# Mutating a nanobody against Vagococcus acidifermentans acylphosphatase

The target was acylphosphatase from Vagococcus acidifermentans.

Target sequence: MPDFPETELIAKRLIFSGNVQGVGFRQQFSLIAKKVGVTGWVRNLPDGRVESLVQGTEEKIAFLISYMQQQKRLFIRDVAEEQRDVSSELSHFSILY

Starting nanobody, numbered sequentially rather than by an antibody scheme: EVQLVESGGGLVQAGGSLRLSCAASGFGDSMNIRTWYRQAPGKEREWVAAIWKEFDQAYADSVKGRFTISRDNSKNTVYLQMNSLKPEDTAVYYCNVFYNALMHLHHPYWGQGTQVTVSS

The predicted pose of the binder on its target:
């Protein structure tokens, strides 16, 4: 029996370019994701970019990106987004090293 | 044009309460995210609370349990009920509104802010 109308979950792979490593990005991203209920992970790439897989409502993912864009310690030049399939196994948010 | 007007600030003693309002006008139907931030003198602007839907809201740790964000869609207004106020809550409080969430590259629209001063 469904309890209520289905919330529209989506999943996206995000690639952040700019001055995004060594500035507390992953810690801040993880903190806000957990507070708003976005699941997935975030990690540094060897080329200096930051990669994340995020799962949540479109509005919450947009808020998370916008929140990070407003942080003065870092500079996001570009955010690449790619749609991914939703997974029931993404139940937490983790920093991957 | 989008306009945001904050109101409800003032001087209050510690332990007291205030209710802030953020009235939005313009292309309000295309703006579905409402947030509060605050900025104390000499500090960076910090996030306080956000509301997406009537029961879908989030808070910074420093205000959770004391502040409540809510919205009245009939007035296109978002409220911040602030209880158990502390001197550390003294700041100019700003609301903002994002355009449609699909346009993640938009700059948020900010109001002029409303001053909250909490004395001990």
């Amino acid at each position: 029996m469904p309890d209520f109308p289905e919330t529209e979950l989506i999943a996206k792979r995000l690639i952040f370019s700019g001055n995004v490593q060594g500035v507390g990005f992953r810690q801040q991203f993880s903190l806000i994701a957990k507070k708003v209920g976005v699941t997935g992970w975030v990690r540094n790439l060897p080329d200096g970019r930051v990669e994340s897989l995020v799962q949540g409502t479109e509005e919450k993912i947009a808020f998370l990106i916008s929140y990070m864009q407003q942080q003065k310690r870092l500079f996001i030049r570009d955010v690449a987004e790619e749609q991914r399939d939703v997974s029931s196994e993404l139940s937490h948010f983790s920093i991957l090293y | 044009e989008v306009q945001l007007v904050e109101s409800g600030g003032g001087l209050v003693q510690a332990g007291g309460s205030l209710r802030l309002s953020c009235a939005a006008s313009g292309f309000g139907d295309s703006m579905n995210i409402r947030t509060w931030y605050r900025q104390a003198p000499g500090k960076e602007r910090e996030w306080v609370a956000a509301i997406w839907k009537e029961f879908d809201q989030a808070y910074a740790d420093s205000v959770k349990g004391r502040f409540t964000i809510s919205r009245d869609n009939s007035k296109n207004t978002v409220y911040l009920q602030m209880n158990s106020l502390k001197p550390e809550d003294t700041a100019v409080y700003y609301c903002n509104v994002f355009y449609n969430a699909l346009m993640h590259l938009h700059h948020p629209y900010w109001g002029q802010g409303t001053q909250v001063t909490v004395s001990s």

All structures and effects on binding described here were computed, and none was measured.

## Ile33Arg, Leu102Lys and His104Ser

In the starting binder, the first template, Ile33 of CDR1 lay against target Glu59, while Leu102 and His104 of CDR3 had no stable contacts. Predicted affinity was much lower for this variant. It could not be placed reliably on the target, so contacts could not explain the loss.

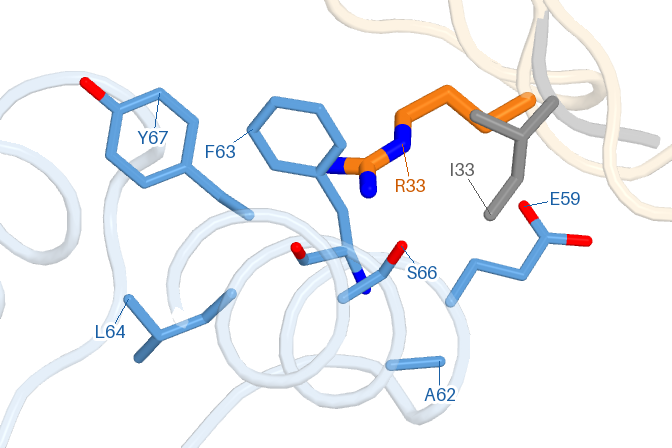
Ile33Arg, with the variant overlaid on the template's pose, showing the old side chain in gray, the new in orange and target residues including Glu59, Ala62 and Phe63 in blue. In every panel, a dashed line is a polar contact in that particular model; a bond that most other predictions lack is treated as absent in the text.

## Trp52Leu and Lys53Ser

In CDR2, Trp52 covered target Val36, Glu59, Lys60 and Phe63, whereas Lys53 had no regular partner. The pair was predicted to strengthen binding and became the template. Leu52 kept all but the Glu59 contact, and the binder shifted, bringing its Arg34, Ile51 and Glu54 against target Phe4, which Ser53 grazed. Framework Tyr37 lost its hydrogen bond to target Gln70. Smaller side chains may have let the loop settle differently.

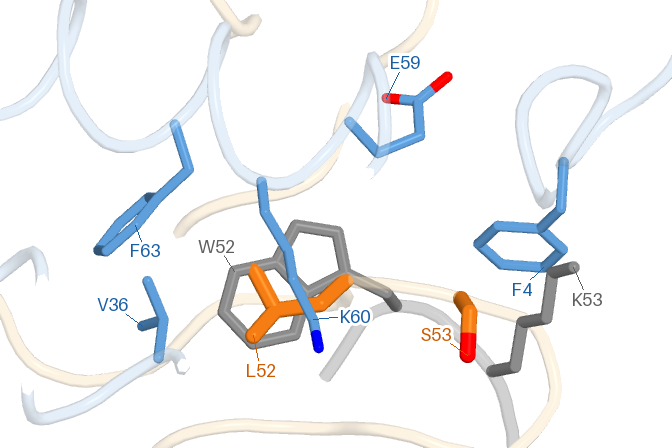
Trp52Leu and Lys53Ser with target Phe4, Val36, Glu59, Lys60 and Phe63.

## Ser30Glu, Asn32Tyr and Tyr99His

Binder Ser30 was unengaged and Asn32 brushed target Asp3. Tyr99 in CDR3 rested on target Ile65, Ser66 and Val79, with a backbone hydrogen bond to Ser66 and another hydrogen bond to Glu81. The modelled interface deteriorated sharply. In an altered pose, His99 retained none of this, and Glu30 and Tyr32 only skimmed the target's N-terminus. Losing the tyrosine's contacts probably mattered in this template.

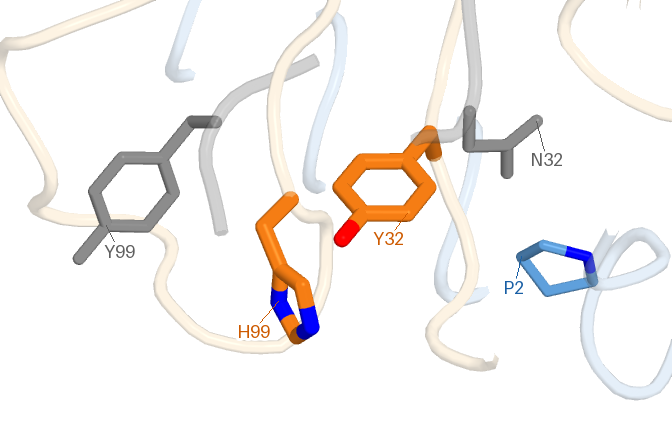
Tyr99His and Asn32Tyr with target Pro2, the old binder overlaid on the new pose.

## Ala58Phe, His106Ile and Pro108Asp

Ala58 in CDR2 just reached target Val36. In CDR3, His106 made a backbone hydrogen bond to target Gln69, and Pro108 grazed Gln70. These mutations were expected to hurt badly. The binder moved, leaving all three new residues without lasting contacts and giving up packing on target Phe4 and Lys72. No single mutation could be blamed.

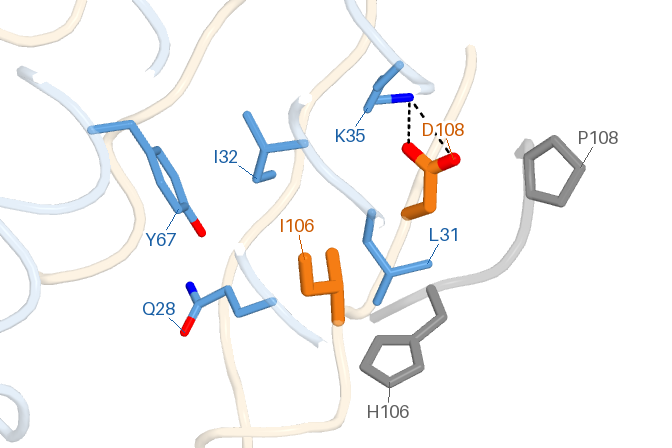
His106Ile and Pro108Asp with target Gln28, Leu31, Ile32, Lys35 and Tyr67, the old binder overlaid on the new pose.

## Glu54Ser, Ala58Phe and Asn100Arg

Binder Glu54 leaned on target Phe4, Ala58 lightly touched Val36, and Asn100 in CDR3 was free. Predicted affinity was higher, and this variant became the template. Ser54 made a backbone hydrogen bond to target Glu59, Phe58 packed against Val36, and Arg100 formed a salt bridge with Glu58. The pose shifted, seating binder Met31 and Ile33 on target Glu59. Removing an acid and adding a base plausibly suited this acidic end of the helix.

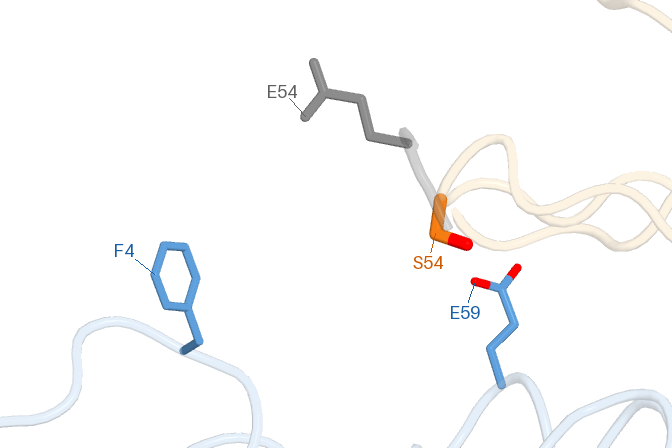
Glu54Ser with target Phe4 and Glu59.

## Leu52Lys, Tyr59Gln and Phe98Thr

Binder Leu52 now contacted target Glu59, Tyr59 made a backbone hydrogen bond to Lys35, and Phe98 sat on Ser66. The combination was predicted to weaken binding greatly, and no dependable pose emerged. Making three largely hydrophobic side chains more polar may have cost packing, though no contacts were available to confirm it.

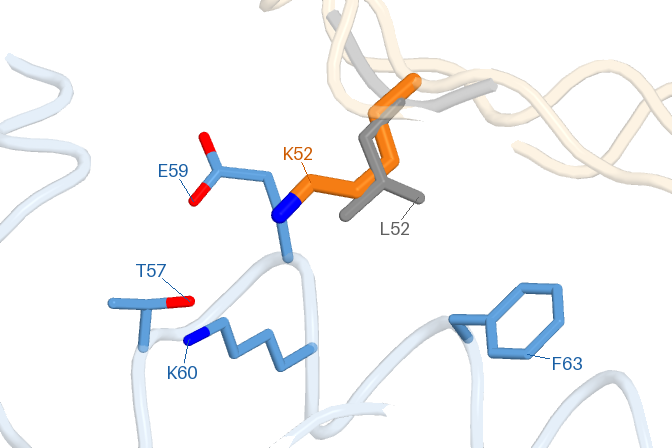
Leu52Lys with target Thr57, Glu59, Lys60 and Phe63.

## Gly28Thr, Tyr59Lys and Phe98Ile

Gly28 in CDR1 had no partner, while binder Tyr59 and Phe98 met target Lys35 and Ser66, respectively. The modelled interface improved, and all three mutations were carried forward. Thr28 remained free, Lys59 kept the backbone bond, which needs no particular side chain, and Ile98 only brushed Ser66. Binder His106 gained packing on target Ile65 and a hydrogen bond to Glu81, so the benefit may have come indirectly through CDR3.

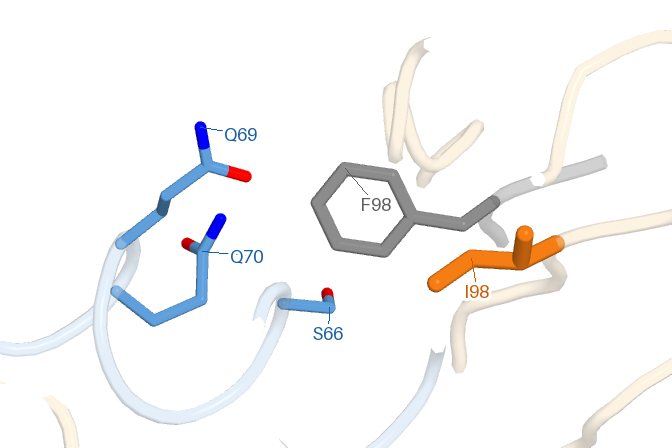
Phe98Ile with target Ser66, Gln69 and Gln70.

## Ser53Val and Ser54Leu

Ser53 in CDR2 held target Glu59 through both backbone and side-chain hydrogen bonds, and Ser54 skimmed Glu6 and Glu59. With both replaced, predicted affinity was far lower. Val53 kept the backbone bond but had no hydroxyl to offer the carboxylate, a likely cost. Leu54 reached target Thr7, while binder Met31 and Tyr37 lost their packing.

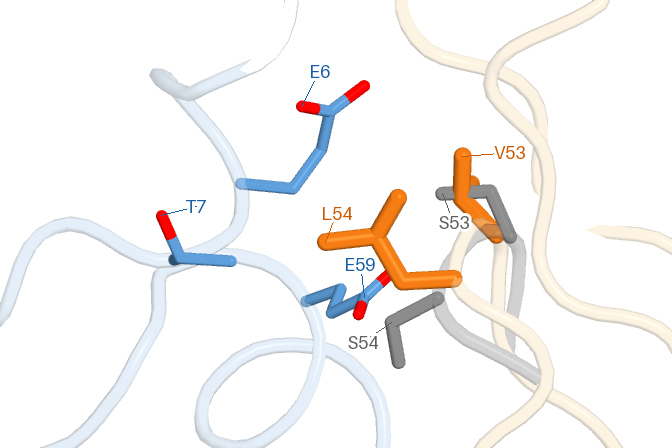
Ser53Val and Ser54Leu with target Glu6, Thr7 and Glu59.

## Ile33Ala, Lys59Tyr and Tyr99Val

Binder Ile33 spanned target Glu59, Ala62 and Phe63, Lys59 had its backbone bond to Lys35, and Tyr99 was by now disengaged. This set was expected to hurt considerably. Tyr59 preserved the bond and Val99 stayed free. Ala33 exchanged its packing for a backbone hydrogen bond to Glu59, and binder Asp56 lost its salt bridge to target Lys60. Alanine was perhaps too small here.

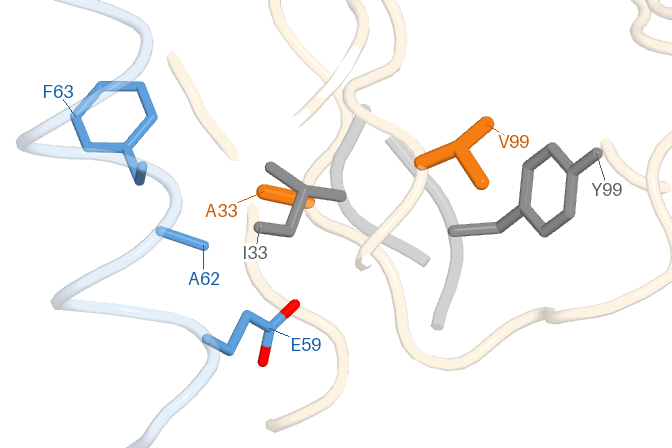
Ile33Ala and Tyr99Val with target Glu59, Ala62 and Phe63.

## Leu52Met, Phe58Trp and Pro108Ile

Binder Leu52 lay on target Glu59 and Lys60, Phe58 covered Lys35 and Val36, and Pro108 grazed Ser66 and Gln70. The variant was predicted to weaken binding. Met52 added target Phe63, and Trp58 reached Lys60 and hydrogen-bonded to the Lys35 backbone, but binder Asp56 and Lys59 lost their polar links. The extra bulk may have displaced its neighbours.

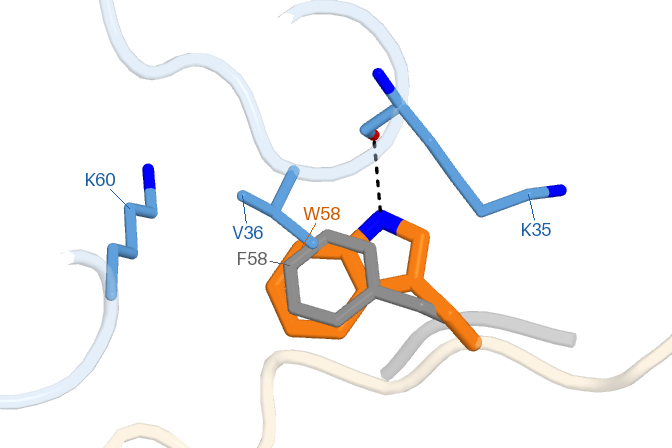
Phe58Trp with target Lys35, Val36 and Lys60.

## Asn32Val, Phe58Tyr and Ile98Val

Binder Asn32 and Ile98 made glancing contact with target Glu59 and Ser66, respectively, and Phe58 rested on Lys35 and Val36. Predicted affinity came out much lower. The contacts did not explain why: they persisted, and Tyr58 even added a hydrogen bond to the Val36 backbone.

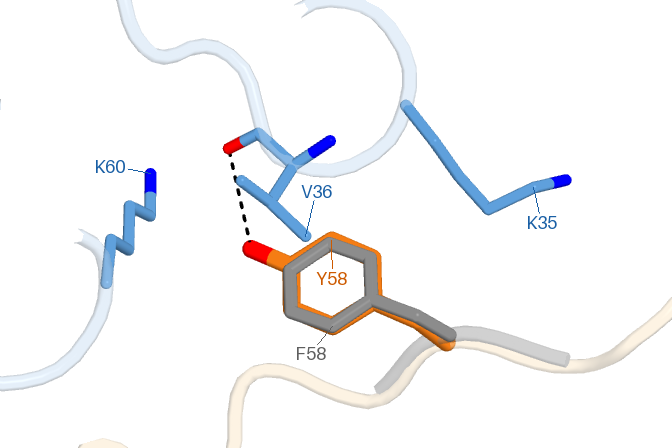
Phe58Tyr with target Lys35, Val36 and Lys60.

## Thr35Asn, Ser54Tyr and Phe58Tyr

Thr35 in CDR1 just touched target Phe63, Ser54 brushed Glu6 and Glu59, and Phe58 sat over Lys35 and Val36. Here the modelled interface deteriorated. Asn35 and Tyr58 kept the same partners, while Tyr54 spread onto target Phe4, Pro5 and Thr7. Binder Met31 came off target Glu59 and the Asp56 salt bridge opened, suggesting that the new N-terminal packing was a poor trade.

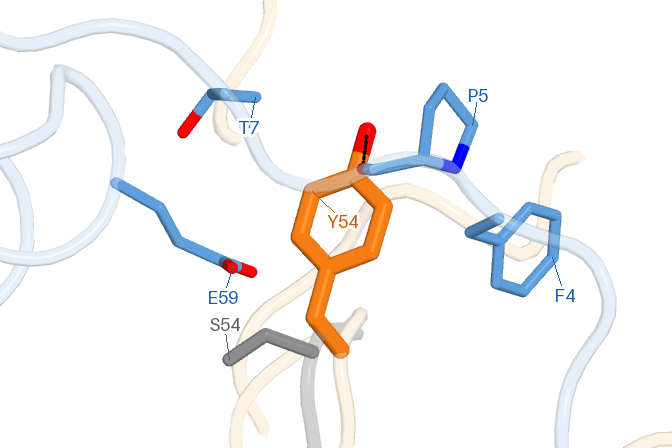
Ser54Tyr with target Phe4, Pro5, Thr7 and Glu59.

## Asn32Tyr, Ala50Thr and Asp56Gln

Binder Asn32 skimmed target Glu59, Ala50 abutted Phe63, and Asp56 paired with Lys60. Together the mutations were predicted to weaken binding markedly. Tyr32 and Thr50 kept similar contacts, but neutral Gln56 could not form the salt bridge, and binder Met31 and Lys59 also lost contacts. The missing charge or crowding beside target Phe63 could have contributed.

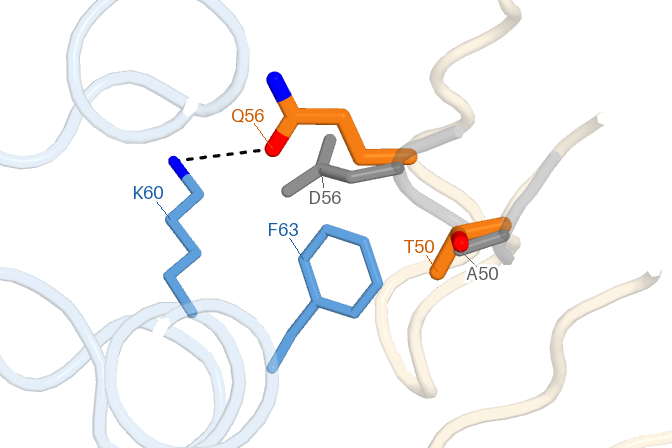
Ala50Thr and Asp56Gln with target Lys60 and Phe63.

## Met31Leu, Ile33Thr and Met103Phe

In CDR1, Met31 contacted target Glu6 and Glu59, and Ile33 covered Glu59, Ala62 and Phe63. Met103 in CDR3 lay along target Glu58, Glu59 and Ala62. Predicted affinity was lower. Phe103 kept its partners, but Leu31 let go of Glu59, and Thr33 hydrogen-bonded to Glu59 while releasing Ala62 and Phe63. Binder Lys59 also lost its backbone bond. These losses may have outweighed the gain.

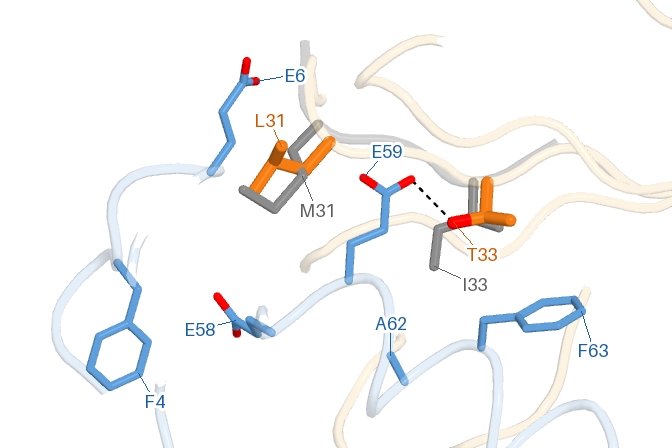
Ile33Thr and Met31Leu with target Glu6, Glu59, Ala62 and Phe63.

## Ser53Gln, Asp56Pro and His104Leu

Binder Ser53 hydrogen-bonded to target Glu59, Asp56 bridged to Lys60, and His104 grazed Glu81. The modelled interface deteriorated severely. Gln53 retained only the backbone bond, and Pro56 and Leu104 found no partners. Loss of the serine hydroxyl was again a plausible cause, though proline might also have strained CDR2.

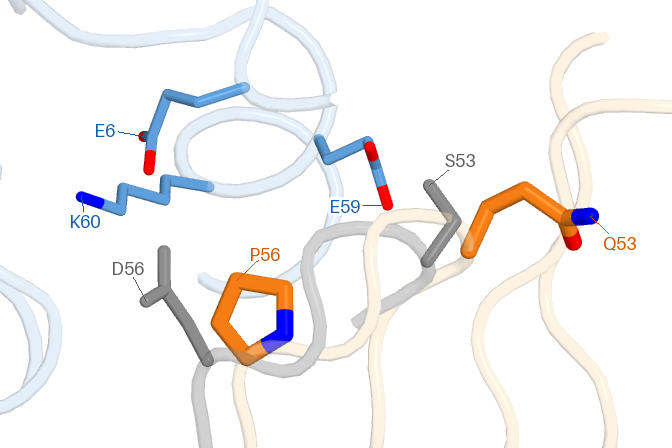
Ser53Gln and Asp56Pro with target Glu6, Glu59 and Lys60.

## Ile33Thr, Lys59Tyr and Pro108Asp

Binder Ile33 packed against target Glu59, Ala62 and Phe63, Lys59 made the backbone bond to Lys35, and Pro108 brushed Ser66 and Gln70. These mutations were expected to help, and the variant became the template. Thr33 held Glu59 through backbone and side-chain hydrogen bonds, Tyr59 kept its bond, and Asp108 was free.

Binder Thr35 and Ile98 closed onto target Phe63, although the Asp56 salt bridge and the His106 contacts with target Ile65 and Glu81 disappeared. Each mutation had appeared in a rejected variant, so their value probably depended on the accompanying residues.

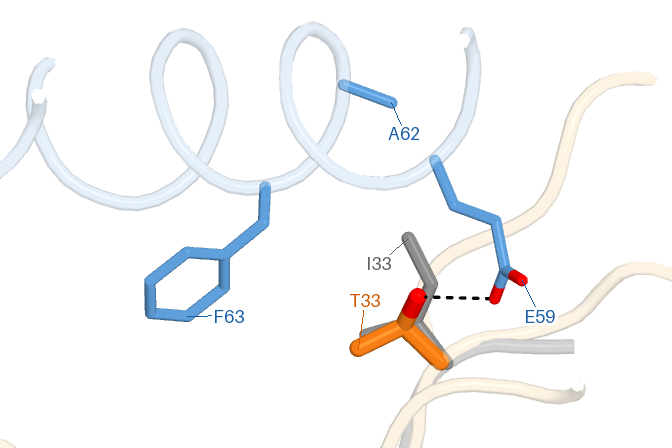
Ile33Thr with target Glu59, Ala62 and Phe63.

## Ser53Asp, Phe58Tyr and Arg100His

Binder Ser53 bonded to target Glu59, Phe58 covered Lys35 and Val36, and Arg100 bridged Glu58 and Glu81, close to the like charge of Lys12. Predicted affinity was far lower. Asp53 put a negative charge beside Glu59, Tyr58 kept only Val36, and His100 lost the salt bridges. Binder Thr33 also lost its hydrogen bonds. A poorer charge match to the acidic patch was the likeliest explanation.

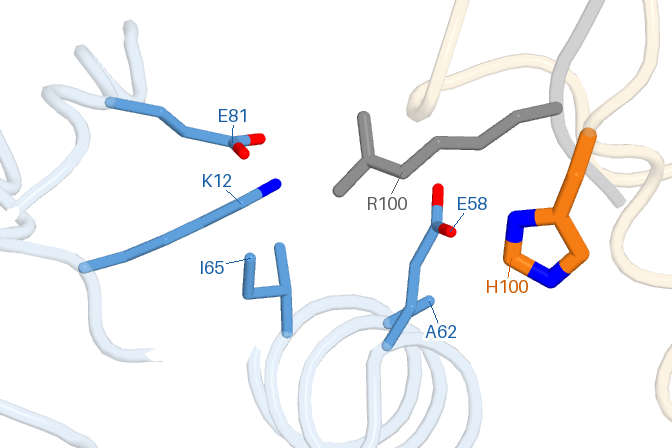
Arg100His with target Lys12, Glu58, Ala62, Ile65 and Glu81.

## Leu52Ile, Phe58Leu and Leu105Ile

Binder Leu52 rested on target Glu59 and Lys60, Phe58 on Lys35 and Val36, and Leu105 of CDR3 on Ala62 and Ile65. The changes were predicted to weaken binding substantially. Ile52 added target Phe63, but Leu58 kept only Val36 and Ile105 disengaged. The pose shifted, taking binder Met31 and Thr33 off target Glu59. Side-chain shape seemed to matter beyond hydrophobicity alone.

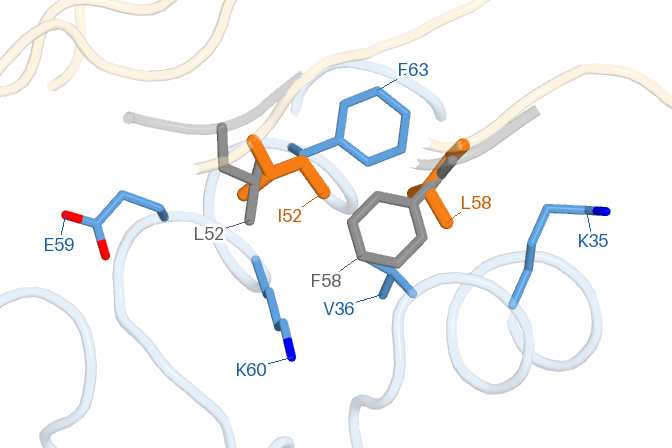
Leu52Ile and Phe58Leu with target Lys35, Val36, Glu59, Lys60 and Phe63.

## The resulting design and what the predictions favored

The best design was the Ile33Thr, Lys59Tyr and Pro108Asp variant, with a confidently modelled interface and far higher predicted affinity than the start. It carried Gly28Thr, Ile33Thr, Trp52Leu, Lys53Ser, Glu54Ser, Ala58Phe, Phe98Ile, Asn100Arg and Pro108Asp, with position 59 restored to tyrosine.

Final sequence: EVQLVESGGGLVQAGGSLRLSCAASGFTDSMNTRTWYRQAPGKEREWVAAILSSFDQFYADSVKGRFTISRDNSKNTVYLQMNSLKPEDTAVYYCNVIYRALMHLHHDYWGQGTQVTVSS

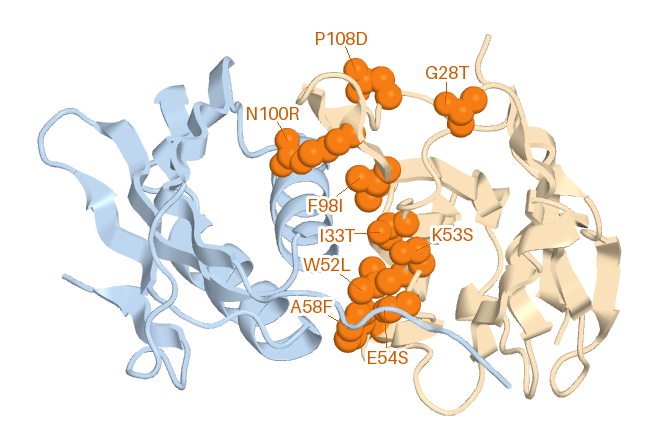
The final complex, with the target pale blue, the binder pale orange and side chains that differ from the start as orange spheres.

Because mutations came in groups, preferences at single positions remained inferences. The predictions favored small hydroxyl side chains at binder positions 33 and 53 to hydrogen-bond with target Glu59, and arginine at 100 to pair with target Glu58 and Glu81.

Around these, they favored well-fitted nonpolar packing: phenylalanine at 58 on target Lys35 and Val36, leucine at 52 on Glu59 and Lys60, and leucine at 105 on Ala62 and Ile65. Binder Thr35, Trp47, Ala50 and Ile98 surrounded target Phe63. The unchanged binder Asp61 paired with target Lys35, and binder His107 hydrogen-bonded to target Ser66, Gln69 and Gln70.

The predictions disfavored variants that replaced binder Ser53, put arginine or alanine at 33, placed a bulky residue at 54, or exchanged Phe58 for tyrosine, tryptophan or leucine. Extra contacts elsewhere generally did not compensate for a looser modelled hold on target Glu59.